Biochemist: Which surface of the target does this nanobody cover?

Structural biologist: The target is a phage XkdN-like protein from Staphylococcaceae. The nanobody covers a helix near its N terminus, a central loop with the helix that follows, and residues toward the C terminus. All structures and binding changes here are computed predictions, not experimental observations.

Biochemist: The target sequence is: MESITLMEAYAIETLRGNGISNDKIIQNIKANDLEEFKAVKENMDFDALVELSKNADFEAIVNDGYKVKFLTFNGLKNLIKMKFGKFADEDYQVDEFVISGLELDKDQQQDLENILSANWTLESEAGGVTVKPTK

The starting nanobody is: DVQLVESGGGLVQPGGSLRLSCAASGFTFSLYDMGWFRQAPGKEREFIGSINFFGNTTFYAVSEKGRFTISRDNSKNTLYLQMNSLRPEDTAVYYCAAVYFDDDDDVEEYWGQGTLVTVSS

Backbone model:
Amino acid sequence: MESITLMEAYAIETLRGNGISNDKIIQNIKANDLEEFKAVKENMDFDALVELSKNADFEAIVNDGYKVKFLTFNGLKNLIKMKFGKFADEDYQVDEFVISGLELDKDQQQDLENILSANWTLESEAGGVTVKPTK
Amino acid sequence: DVQLVESGGGLVQPGGSLRLSCAASGFTFSLYDMGWFRQAPGKEREFIGSINFFGNTTFYAVSEKGRFTISRDNSKNTLYLQMNSLRPEDTAVYYCAAVYFDDDDDVEEYWGQGTLVTVSS
């Protein structure tokens, strides 16, 4: 599983959240053809994805998933929102740096497990998923 | 121009201590979560720990618990890493990183160039 920056993860998930397919993301990044992407979000650094594609297996990152190098608590909450449409204090509870009661299907839970850096631990229980700092 | 500049690296004997600094400029430091990472020769970059923008909450990698302390001084735009009981396996280039989310859910992320720490007798 390739590791990417939080900024790179945001760029990918912004494109996905606006209906751009994985194949299109891969094709346009490899061709350095960013005009459609800049129309989605003008000030986002899509050039970072072009650089990523030169130095890593970009197809695997987009299709098979990634780990985030620096996954801050705010980054975690925002990626959960972007990837799964789940909002803090509406769809799950937050207590300090613990997320609990997060209801995900099997594919969503696997996606979350993939992105987690070593500083996060995921536990799955009948009441939902818990994500907390690794002790 | 945005800059994160690590300093304080050098040669230290096993069992020694070292304090790293990460000086920030070109952005509003007090809005950013900060982290420390390291990369030993031939190895992947490894998370050490992080501190939220208020400075009141820290996370540490399990393997580093108890030896390293992260702190920040928002009035000086500086992040610190205090390293104690240093071992040869702590030899690496140490990097700081900064992450912020703006009002439009955009992310700003910066990485320093690194400072070398060598632990050797």

Numbering is sequential along each chain, with no antibody scheme. The first step is D106N. Binder Asp106, in CDR3, forms a salt bridge with target Lys41. Does the mutation favour or disfavour complex formation?

Structural biologist: Neither; predicted binding is about the same, so the start remains the running best. Asn106 only brushes target Tyr10, Lys41 and Asn43. The lost salt bridge probably contributes little net energy.

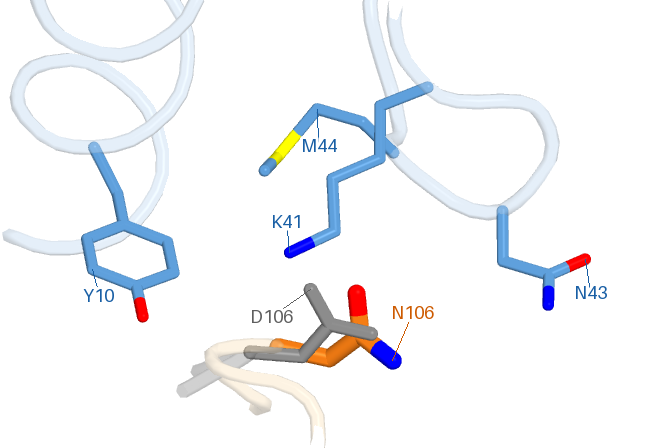
D106N is shown with the old side chain gray, the new one orange, and target Tyr10, Lys41, Asn43 and Met44 blue. Dashes in these pictures mark polar contacts in a single prediction; only those that persist from model to model count as bonds in the text.

Biochemist: Binder Val107, in CDR3, rests against Leu6, Met7 and Tyr10 on the target's N-terminal helix. Would V107L be expected to raise or lower binding?

Structural biologist: Raise it, most likely, and this becomes the running best. Leu107 meets the same residues, while binder Glu109 loses its packing against target Met7. The longer aliphatic chain may fill this hydrophobic patch more fully.

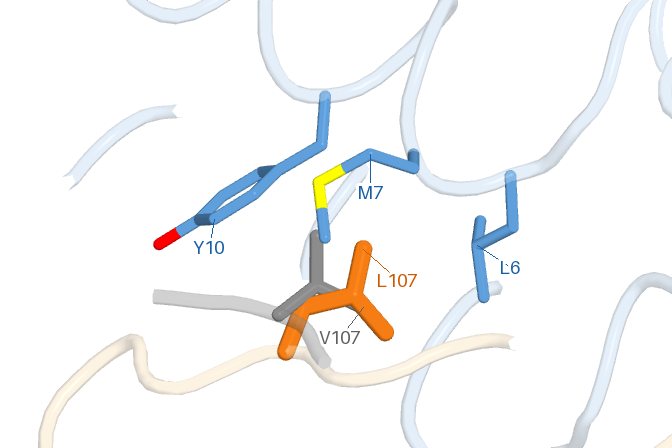
V107L is shown with target Leu6, Met7 and Tyr10.

Biochemist: L107W replaces that leucine, lying against target Leu6, Met7 and Tyr10, with tryptophan. Does it improve recognition?

Structural biologist: No, predicted recognition worsens greatly, and leucine stays. The variant has no reliable binding pose from which to read contacts. The rigid indole may be too large to settle against the helix.

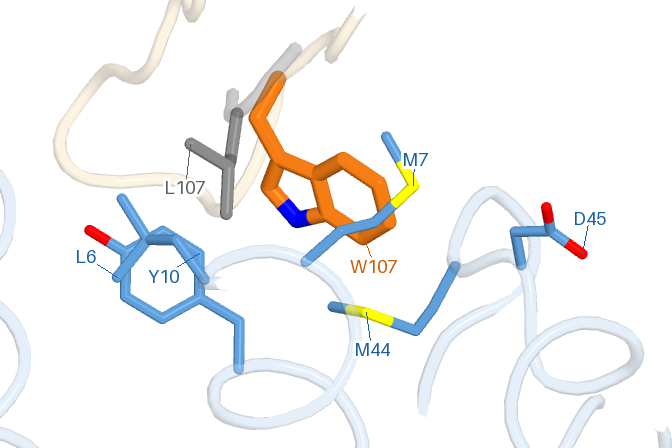
L107W is shown with target Leu6, Met7, Tyr10, Met44 and Asp45.

Biochemist: Binder Ala97, at the start of CDR3, contacts Phe70 in the target's central loop. Tighter or looser binding after A97L?

Structural biologist: Much looser, by prediction, so alanine is kept. The bound arrangement is uncertain, but a methyl group plausibly leaves room for the target's ring that leucine would take away.

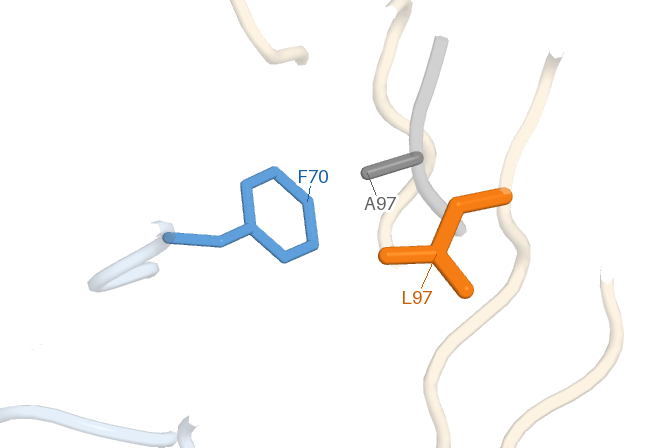
A97L is shown with target Phe70.

Biochemist: Binder Gly35, in CDR1, just grazes target Phe70. Hypothetically, would G35R make binding worse or better?

Structural biologist: Far worse, the prediction says, and glycine remains. No dependable complex emerges. Going from no side chain to a long, charged one probably crowds the space around target Phe70.

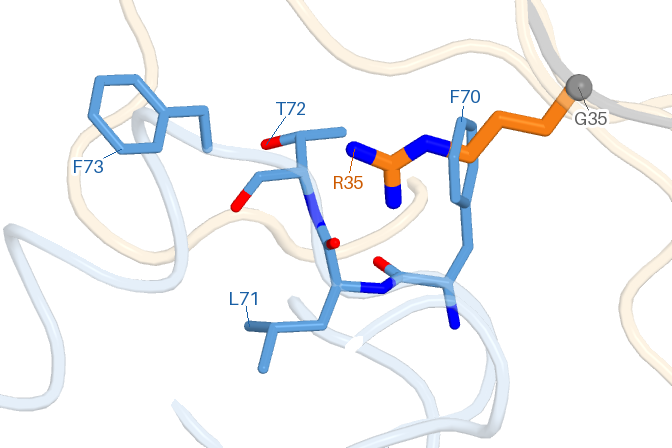
G35R, laid onto the earlier design's pose, is shown with target Phe70, Leu71, Thr72 and Phe73.

Biochemist: L107Y changes the binder leucine that contacts target Leu6, Met7 and Tyr10. Does this variant retain, exceed or fall short of the running best's binding?

Structural biologist: It is predicted to fall far short, so Leu107 stays. The nanobody cannot be placed with confidence. As with tryptophan, a broad, flat ring may suit this patch less well than a branched aliphatic chain.

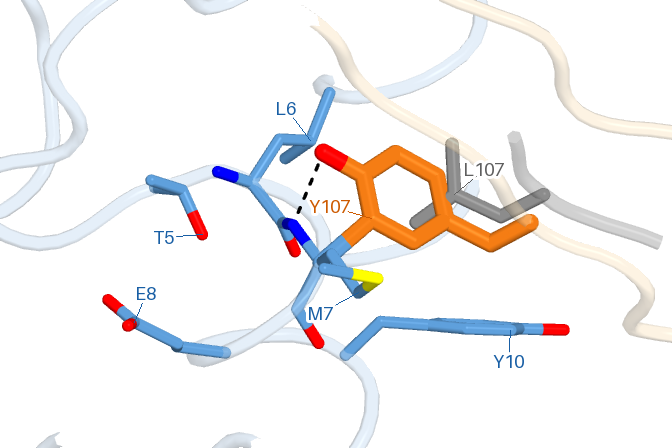
L107Y is shown with target Thr5, Leu6, Met7, Glu8 and Tyr10.

Biochemist: Binder Glu109, in CDR3, hydrogen-bonds to the backbone of target Leu6 and Met7 and leans on Leu6. Is complex formation favoured or disfavoured by E109R?

Structural biologist: Strongly disfavoured in the prediction, so glutamate is retained. There is no trustworthy pose to inspect. However, backbone NH groups at the start of a helix lack partners within it, and a carboxylate suits them well. Arginine, a positively charged donor, probably cannot fill that role.

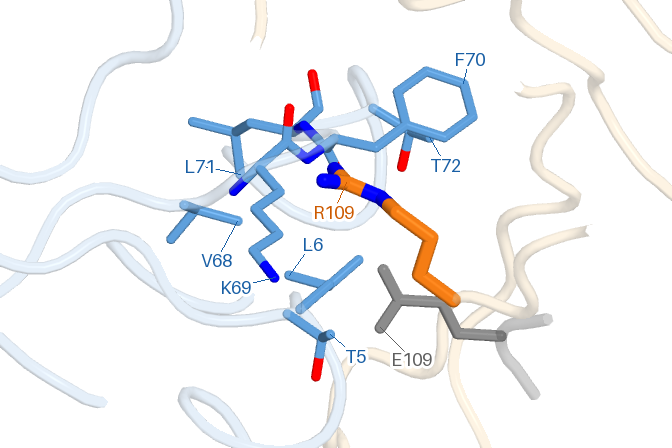
E109R, laid onto the earlier design's pose, is shown with target Thr5, Leu6 and Val68 through Thr72.

Biochemist: Binder Ser50, in CDR2, sits against target Phe70. Relative to the running best, should S50R raise or lower binding?

Structural biologist: It is expected to lower it sharply, and serine stays. Where this variant would sit is unclear. Ser50 seems to be another small residue that makes room for the target's ring, where arginine would add both bulk and charge.

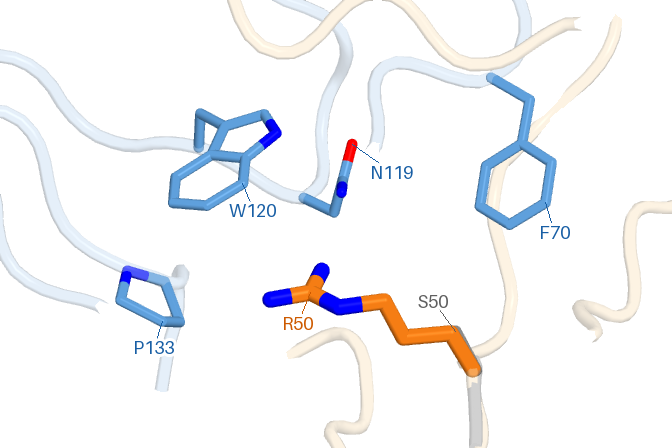
S50R, laid onto the earlier design's pose, is shown with target Phe70, Asn119, Trp120 and Pro133.

Biochemist: E109H puts histidine in place of the binder glutamate that bonds to the backbone of target Leu6 and Met7. Does it confer improved recognition?

Structural biologist: No, modelled recognition is much worse, and Glu109 stays. No convincing arrangement is found. Histidine is shorter than arginine and mostly neutral, so their shared outcome suggests that losing the carboxylate is what matters.

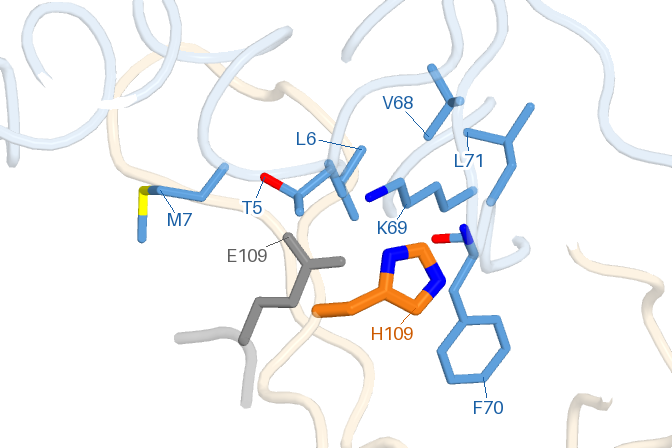
E109H, laid onto the earlier design's pose, is shown with target Thr5 through Met7 and Val68 through Leu71.

Biochemist: Binder Val99, in CDR3, nestles against target Phe70 and Thr72. Is binding tighter or looser after V99W?

Structural biologist: Predicted binding is far looser, so valine is kept. The new contacts cannot be assigned reliably. Compact valine probably fits a space beside the target loop that cannot hold an indole.

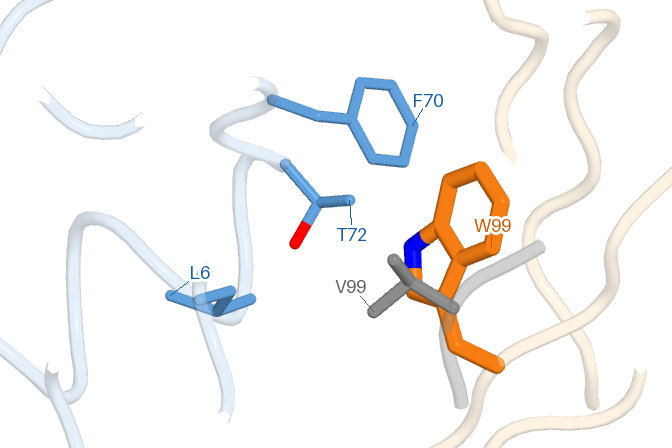
V99W is shown with target Leu6, Phe70 and Thr72.

Biochemist: Binder Phe54, in CDR2, makes no consistent contact with the target. Would F54S make the nanobody worse at binding or better?

Structural biologist: Far better, by prediction, and Ser54 joins Leu107 in the running best. Serine has no lasting target contact either, so the contacts do not explain the gain. An indirect effect on the shape of CDR2 is possible, but that is conjecture.

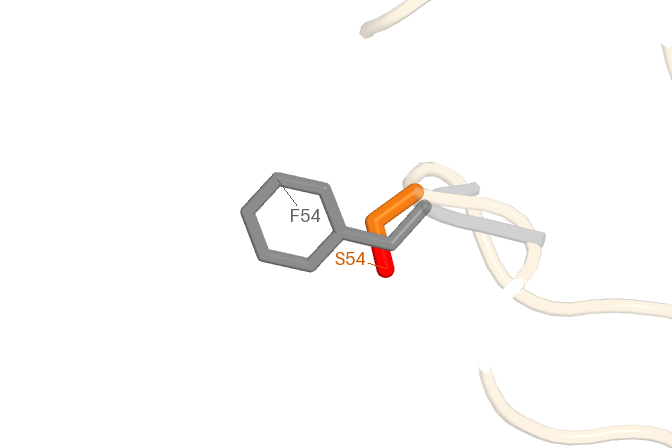
F54S is shown with no target residue close enough to be drawn.

Biochemist: Binder Asp33, in CDR1, has only glancing contact with target Phe70 and Thr72. Does D33Q retain, exceed or fall short of the running best's binding?

Structural biologist: Its computed binding falls far short, so aspartate remains. The variant has no well-defined pose, and the faint original contacts do not account for such a loss. Aspartate's charge or short reach may matter locally.

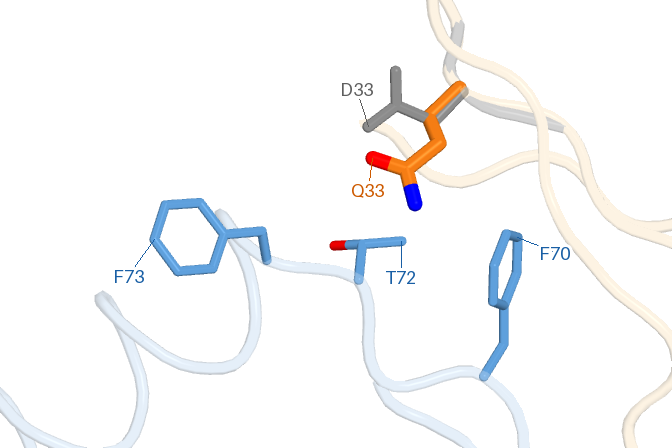
D33Q, laid onto the earlier design's pose, is shown with target Phe70, Thr72 and Phe73.

Biochemist: D33F puts an aromatic ring at that binder position, where aspartate skims target Phe70 and Thr72. Is complex formation favoured or disfavoured?

Structural biologist: Heavily disfavoured, according to the prediction, and Asp33 stays. The bound geometry is unresolved. A hydrophobic ring might seem a natural partner for target Phe70, but there may be no room for it, or the lost charge may matter more.

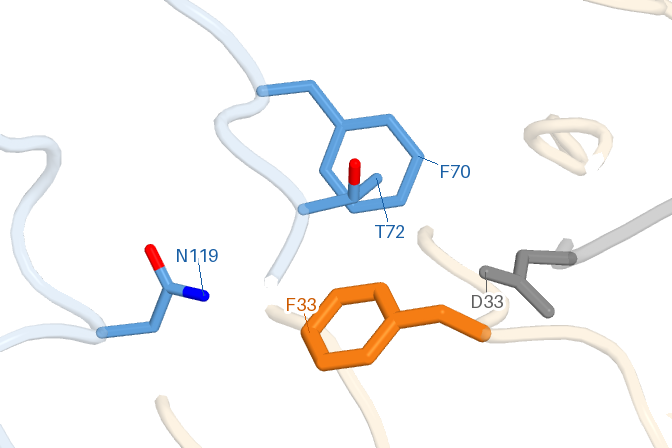
D33F is shown with target Phe70, Thr72 and Asn119.

Biochemist: Binder Thr57, in CDR2, lies against Phe97 in a target loop. Would T57S be expected to raise or lower binding?

Structural biologist: Lower it, most likely, so threonine is kept. Ser57 still meets target Phe97, and binder Asp33 now presses against target Thr72. Threonine's extra methyl group probably gives a fuller contact with the aromatic ring.

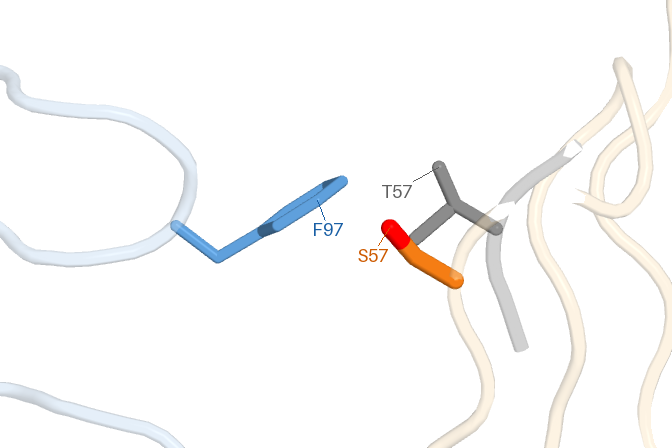
T57S is shown with target Phe97.

Biochemist: The next step is L107F, at the binder leucine facing target Leu6, Met7 and Tyr10. Does recognition improve?

Structural biologist: No, it is predicted to worsen greatly, and leucine stays. Phe107 still lies against the same target residues, so the list of partners does not explain the loss. Together with tryptophan and tyrosine, it suggests that shape matters here as well as hydrophobicity.

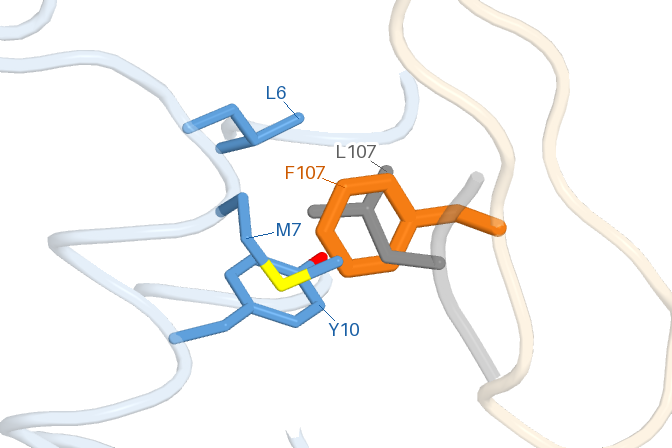
L107F is shown with target Leu6, Met7 and Tyr10.

Biochemist: D33H replaces the binder aspartate that lightly touches target Phe70 and Thr72. Tighter or looser?

Structural biologist: Much looser in the prediction, so Asp33 is retained. No credible pose results. Glutamine, phenylalanine and histidine are all larger than aspartate and all lack its negative charge, so these mutations cannot separate size from charge.

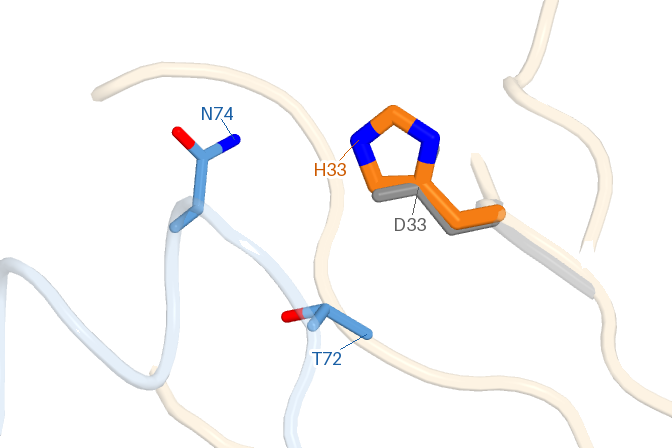
D33H, laid onto the earlier design's pose, is shown with target Thr72 and Asn74.

Biochemist: Which design ranks best overall?

Structural biologist: The one carrying V107L and F54S. Its predicted binding is far better than the start's, and its modelled interface is moderately confident.

Its sequence is: DVQLVESGGGLVQPGGSLRLSCAASGFTFSLYDMGWFRQAPGKEREFIGSINFSGNTTFYAVSEKGRFTISRDNSKNTLYLQMNSLRPEDTAVYYCAAVYFDDDDDLEEYWGQGTLVTVSS

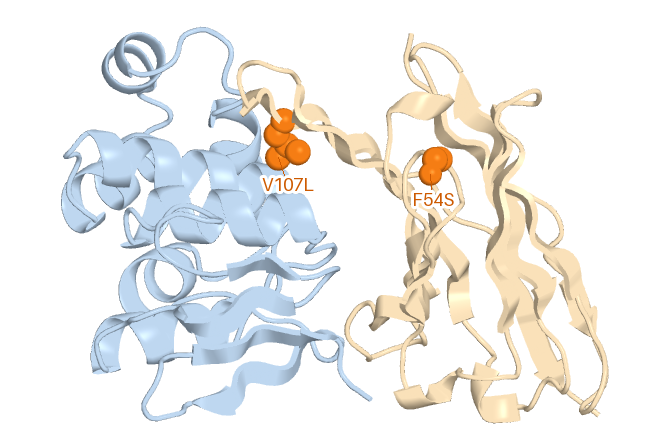
The whole final complex is shown with the target pale blue, the binder pale orange, and the side chains changed by V107L and F54S as orange spheres.

Biochemist: What does this target want from a binder?

Structural biologist: At the target's N-terminal helix, the predictions favour leucine at binder position 107, against Leu6, Met7 and Tyr10, and glutamate at binder position 109 to accept backbone hydrogen bonds. Around target Phe70, they favour the binder's compact Gly35, Ser50, Ala97 and Val99, with Asp33 nearby. Binder Thr57 is preferred to serine against target Phe97. Away from the contacts, binder Ser54 ranks far above phenylalanine, for unclear reasons.

Other modelled contacts are untested by mutation. Binder Phe37 and Trp111 meet target Lys69 and Phe70, binder Phe59 meets target Phe97 and Pro133, and binder Phe101 spans both target helices. Binder Asp105 forms a salt bridge with target Lys81, though such a bridge need not matter much, as D106N suggests.

The predictions argue against aromatic rings at binder position 107, replacing the carboxylates at 33 and 109, and adding bulk where the binder makes room for target Phe70.